A leucine on one strand of the target offers a hydrophobic side chain and a backbone open to hydrogen bonding, and the starting minibinder touches both. The target is a YbjN domain-containing protein from Erythrobacter, possibly a single domain of it. Every structure and binding verdict here is computed; none is measured.

Target sequence: MRRIFAKTAGAALLGVLNPAAGLAADTHESARAIIETIDEATLREALLALGAQATPLDEEGRVVRVGFPGGGVAVLRRSACEEGPCRGLLMTSLFAPPKASETDTAARIARRFSSSFNPASVIINERGEHLLKAYLVLDGGVTRANLVTAIGLFGLGIAQYSEALYGAAE

Starting binder: MAKKKKRPRNYFAALPDEAGEFALYLLLIVYNDDGDVTPSERRRLRRLMKEDPEVGEIFYAFLSYWFSEEEIDRFLDED

Backbone model:
Amino acid sequence: MRRIFAKTAGAALLGVLNPAAGLAADTHESARAIIETIDEATLREALLALGAQATPLDEEGRVVRVGFPGGGVAVLRRSACEEGPCRGLLMTSLFAPPKASETDTAARIARRFSSSFNPASVIINERGEHLLKAYLVLDGGVTRANLVTAIGLFGLGIAQYSEALYGAAE
Amino acid sequence: MAKKKKRPRNYFAALPDEAGEFALYLLLIVYNDDGDVTPSERRRLRRLMKEDPEVGEIFYAFLSYWFSEEEIDRFLDED
Repeated sequence: MRRIFAKTAGAALLGVLNPAAGLAADTHESARAIIETIDEATLREALLALGAQATPLDEEGRVVRVGFPGGGVAVLRRSACEEGPCRGLLMTSLFAPPKASETDTAARIARRFSSSFNPASVIINERGEHLLKAYLVLDGGVTRANLVTAIGLFGLGIAQYSEALYGAAE
Repeated sequence: MAKKKKRPRNYFAALPDEAGEFALYLLLIVYNDDGDVTPSERRRLRRLMKEDPEVGEIFYAFLSYWFSEEEIDRFLDED
């Protein structure tokens, strides 16, 4: 009786006994896997790979509040879903206006950031709030590694922009 | 009397969890991917923005990237 359970555990144990080789191979293949859509699990796995904390804002996890390790906070939304699986990812972060005496500097900071190699651009509204926005198109395929990198660059951009806009914390 | 008037630098860090439904509605309205926003959902969003003025300010700021302030004010004045 227990030998039969051990045989079943042995099959699972064989998988466990080769975890490093299997994990390395799966991680390498997973990183190169092409995705053309993004579901809740795919987004969750990408955020986990970044060490980011995710709080779903709806029951389907289509809109997620994300806390990055550097302290940046974003709202991400899976988009272009009308034909079924979502084919895009919207990334946003919204900053309060800096002090009024720094308005010209803030406009220059926004222009410099939007001219950088970060996937995000900055839009300043009439109230002086700063929106970092990036949209990731998945049509035609991207690797999982590219997805993780794009989200990570956005998170890095939030931290860099906060420091540029408000200066070092007192 | 510990009144802390700390203005949030990042608006999304300041949103309470119950305000997440507002973020979903705003993103649905702006992008209209699904075409699912109904007249009753619009009225619900308007009511929620008015009932919590501090959260309403954050949503107003977010909406202003896709709509003019005149359009947002008209939306808020609907019955």

That leucine is the target's L94. Each variant carries mutations in the binder and is compared with the template, the best design so far.

## Y65R

Binder Y65, in helix 3, rests on target L94, I123, N125 and L131 and hydrogen-bonds to nearby backbone. Is the Y65R variant worth pursuing?

Result: No, it is predicted to bind worse, and the template stays. No reliable pose emerges. A charged arginine probably suits this largely hydrophobic patch poorly.

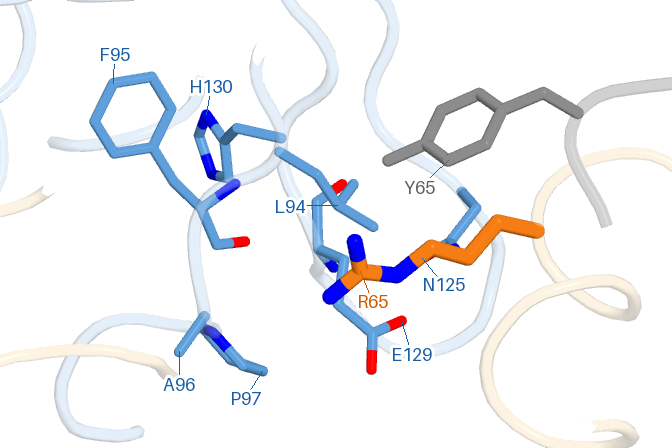
Y65R laid onto the template's pose near target L94, N125 and E129, with the old side chain gray, the new one orange and target residues blue. Here and below, any dashes link polar atoms that lie close in one sampled model; a bond that most other predictions lack is treated as absent in the text.

## E57Y

Binder E57, also in helix 3, forms a salt bridge with target R127. Is E57Y a gain or a loss?

Result: A predicted gain, and the new template. The tyrosine lies against R127 and forms a backbone hydrogen bond with it, while binder L28 reaches target V63 and R77. Packing along the arginine may be worth more than the charge pair.

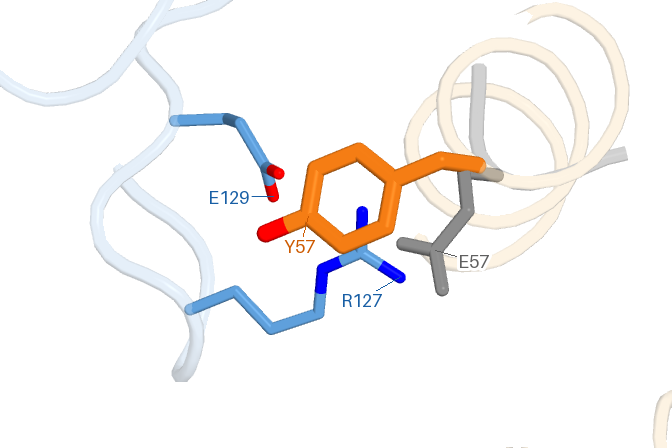
E57Y beside target R127 and E129.

## R9I and N10F

In the binder's N-terminal loop, R9 bonds to target A96, Y166 and E170, and N10 hydrogen-bonds to target V73 and S93. Do R9I and N10F raise, lower or preserve binding?

Result: They lower predicted binding sharply and are dropped. The binder finds no dependable placement. Losing the asparagine's hydrogen bonds is a plausible cause, but either mutation could be responsible.

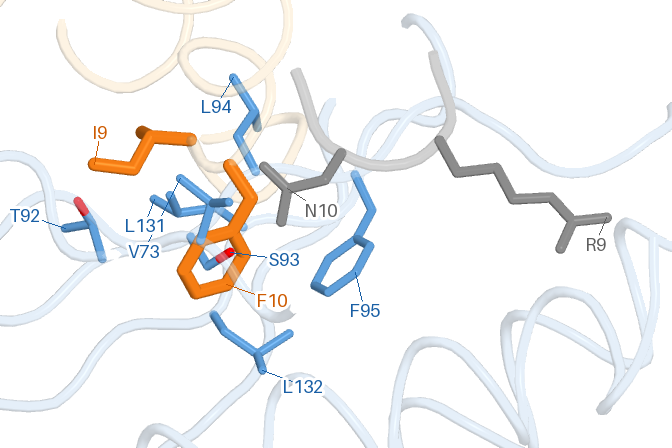
R9I and N10F laid onto the template's pose near target V73, S93 and L94.

## A61M

Binder A61, in helix 3, sits against target E129. Is A61M bad news for binding?

Result: Yes, very bad news in the prediction, so alanine stays. The model cannot settle on a pose, perhaps because the helix lies too close to the target here to admit a longer side chain.

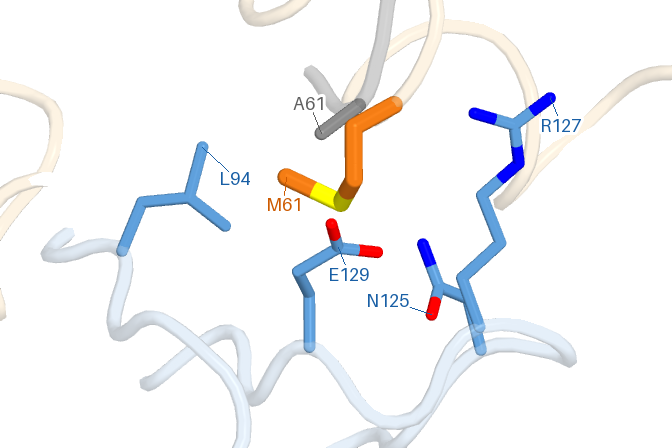
A61M near target L94, N125 and E129.

## R9H and Y65F

Binder R9 pairs its backbone with target A96, touches Y166 and forms a salt bridge with E170. Binder Y65 lies on the patch around target L94 and L131. True or false: R9H with Y65F costs binding.

Result: False; predicted binding improves, and both are kept. H9 retains A96 and Y166 without the salt bridge. F65 gives up the tyrosine's hydrogen bonds but adds packing against target I124, E129 and H130. A plain ring may seat better here, though the two mutations cannot be credited separately.

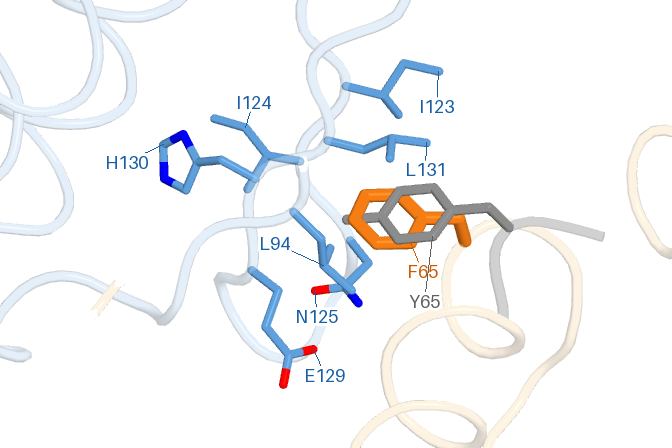
Y65F among target L94, I123, N125 and L131.

## E21A

Binder E21, in helix 1, only grazes target L57. Could E21A give a tighter hold?

Result: No, the modelled hold stays similar, and the template stands. The alanine makes no lasting contact, and the glutamate apparently contributes little in this template.

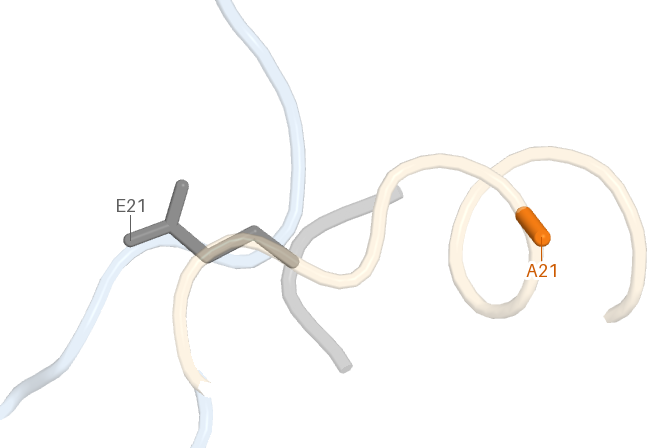
E21A, with the old binder laid onto the new pose and no target residue near enough to draw.

## F12V and A61N

Binder F12, in the loop, covers target A74, V75 and T92 through L94. Binder A61 touches target E129 and forms a backbone hydrogen bond with N125. Is the F12V, A61N variant worth pursuing?

Result: No, it is predicted to bind far worse and is discarded. No trustworthy pose remains. Valine may underfill the ring's place, asparagine may crowd the helix, or both.

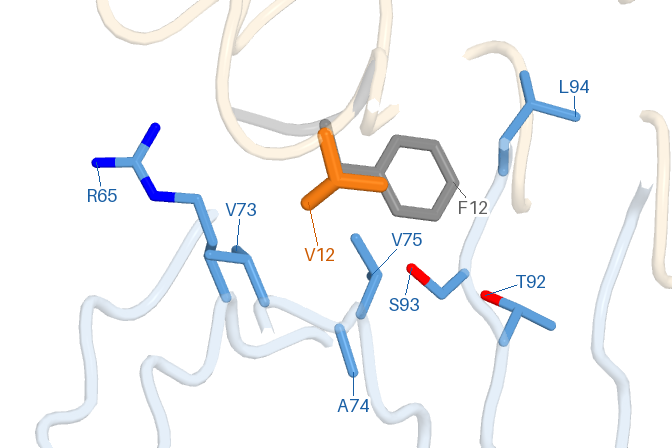
F12V over target V75, T92 and L94.

## Y11W

Binder Y11 pairs its backbone with target L94, leans on L94, A96 and E129, and hydrogen-bonds to E129. Is Y11W a gain or a loss?

Result: A computed loss, so tyrosine stays. Tryptophan preserves the backbone pairing and reaches target P97, but loses the E129 hydrogen bond. The larger ring may fit awkwardly despite its extra reach.

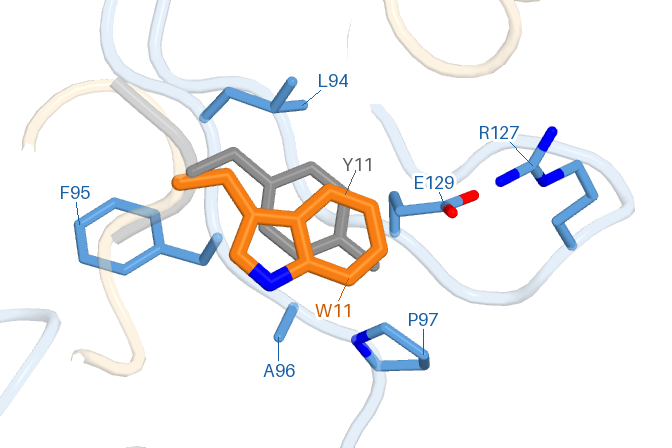
Y11W beside target L94, A96, P97 and E129.

## K6L and L28F

Binder K6, near the N-terminus, has no lasting target contact, and L28, in helix 1, just brushes target R77. Do K6L and L28F raise, lower or preserve binding?

Result: They raise predicted binding, and both join the template. L6 still touches nothing steadily, whereas F28 settles on target V63 and V75. Binder E21 also gains a salt bridge with target R65. Covering the valines is the likelier explanation, although L28F is not tested alone.

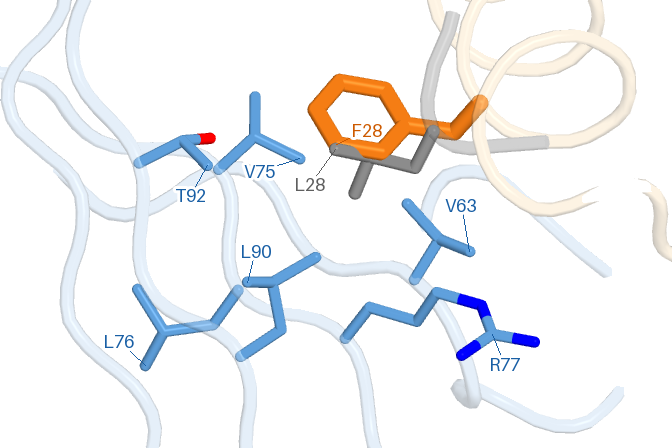
L28F near target V63, V75 and R77.

## Y31E

Binder Y31, in helix 1, rests on target L90 and hydrogen-bonds to K133. Is Y31E bad news?

Result: Yes, predicted binding falls, and tyrosine stays. The glutamate forms a salt bridge with target R77, but the pose shifts, and binder E21 and Y25 lose target L57. The new charge pair seemingly cannot repay the lost packing.

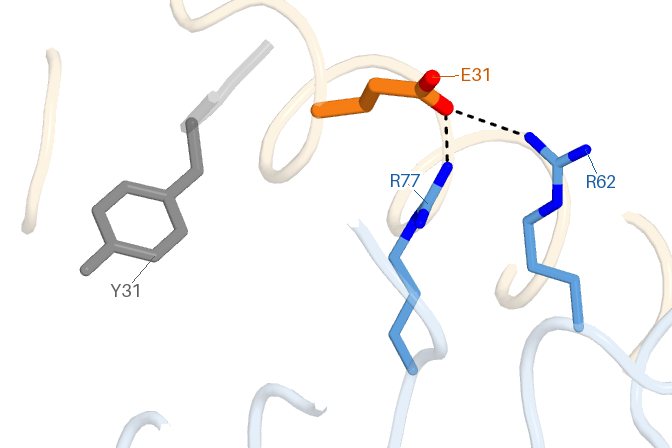
Y31E near target R62 and R77, with the old binder laid onto the new pose.

## Y60H and A61L

In helix 3, binder Y60 skims target R127, while A61 meets target N125 and E129. True or false: Y60H with A61L costs binding.

Result: True, the predicted loss is large, and neither is kept. No credible pose appears. Crowding at position 61 would fit the methionine and asparagine variants too, though Y60H may contribute.

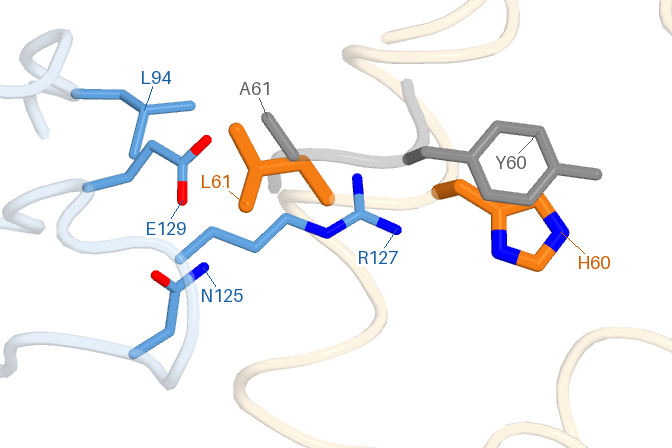
Y60H and A61L near target N125, R127 and E129.

## F12I and L24F

Binder F12 spans the target strands carrying V75 and L94, while L24, in helix 1, lightly touches target L57 and R65. Could F12I with L24F give a tighter hold?

Result: No, the modelled hold is far looser, and the template stands. I12 keeps most of its neighbours and adds target R65 and V73, but loses T92. F24 makes no steady contact, and binder Y25 leaves target L57. A branched side chain may replace the flat ring poorly, but L24F could share the blame.

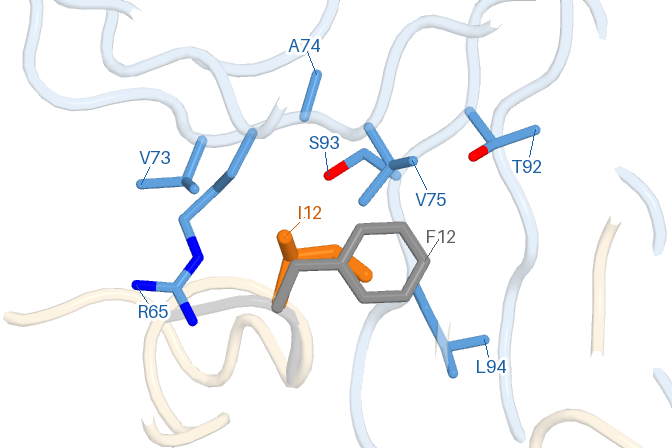
F12I among target V73, V75, T92 and L94.

## Y11L and E21Y

Binder Y11 contacts target L94, A96 and E129, and binder E21 touches target L57 and pairs with R65. Is the Y11L, E21Y variant worth pursuing?

Result: Yes, it is predicted to bind better and becomes the template. L11 keeps the backbone pairing and nestles against target L94, F95 and A96, while binder Y57 takes over hydrogen bonding to E129. Y21 spreads across target T55, L57 and R65. Better packing at either position could explain the gain.

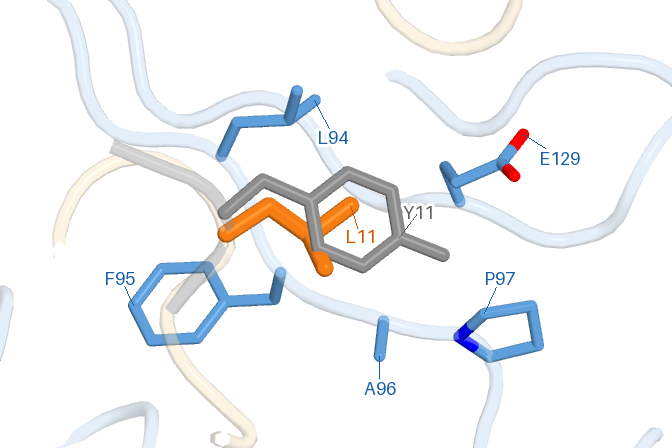
Y11L beside target L94, F95 and A96.

## L11V and F65M

Binder L11 lies on target L94 through A96, and F65 fills the patch around target L94, I123 and L131. Are L11V and F65M a gain or a loss?

Result: A predicted loss, so neither is kept. V11 touches the same residues as leucine, while M65 loses target L94. That missing contact may matter, though the shorter valine could also pack less snugly.

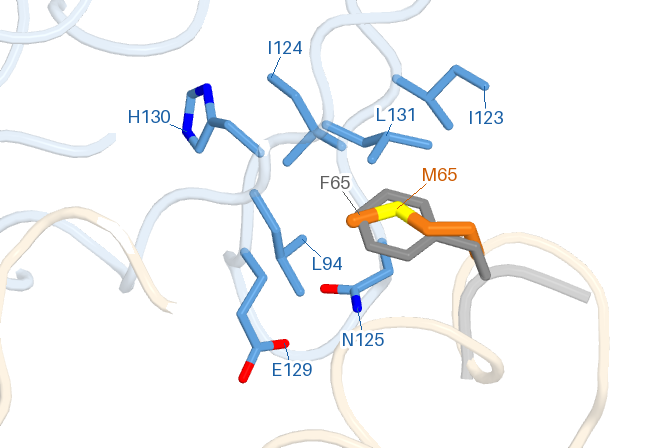
F65M among target L94, I123, N125 and L131.

## E69V

Binder E69, in helix 4, has no persistent contact with the target. Does E69V raise, lower or preserve binding?

Result: It roughly preserves predicted binding, and the template stays. Valine makes no steady contact either, which probably explains the tie.

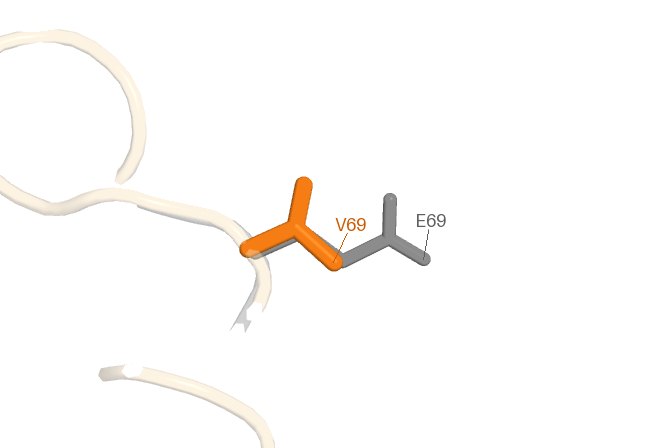
E69V, with no target residue near enough to draw.

## K3A and E69V

Neither binder K3, near the N-terminus, nor E69 steadily touches the target. Is K3A with E69V bad news?

Result: Neither good nor bad in the prediction, and the template stands. Both replacements likewise lack lasting contacts, suggesting these positions matter little to the interface.

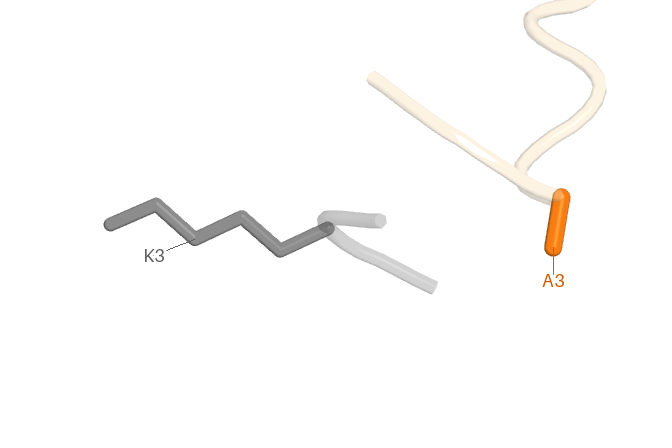
K3A, with the old binder laid onto the new pose and no target residue near enough to draw.

## What the target wants

The best design carries K6L, R9H, Y11L, E21Y, L28F, E57Y and Y65F. It is predicted to bind far better than the start, with a confidently modelled interface.

Final binder: MAKKKLRPHNLFAALPDEAGYFALYLLFIVYNDDGDVTPSERRRLRRLMKEDPEVGYIFYAFLSFWFSEEEIDRFLDED

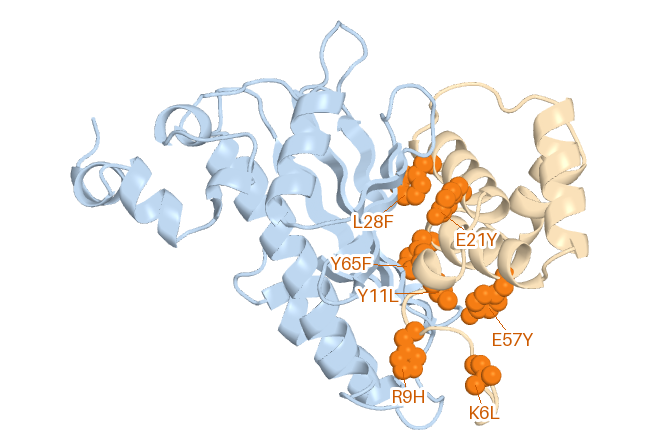
The final complex, with the target pale blue, the binder pale orange and side chains that differ from the start shown as orange spheres.

The predictions favor a binder loop that pairs its backbone with target L94 and A96, with asparagine at position 10 for hydrogen bonds, leucine at 11 and phenylalanine at 12. In helix 1 they favor aromatic side chains: Y21 on target L57 and R65, F28 on V63 and V75, and Y31 on L90. In helix 3 they favor tyrosine at 57, a small alanine at 61, and phenylalanine at 65 against target L94, I123 and L131. Several of these preferences rest on paired mutations and remain tentative.

The predictions argue against enlarging binder position 61, putting tryptophan at 11, trading the ring at 12 for a branched side chain, or placing arginine at 65 or glutamate at 31. The mutations tried at 3 and 69, away from the contacts, offer no computed benefit.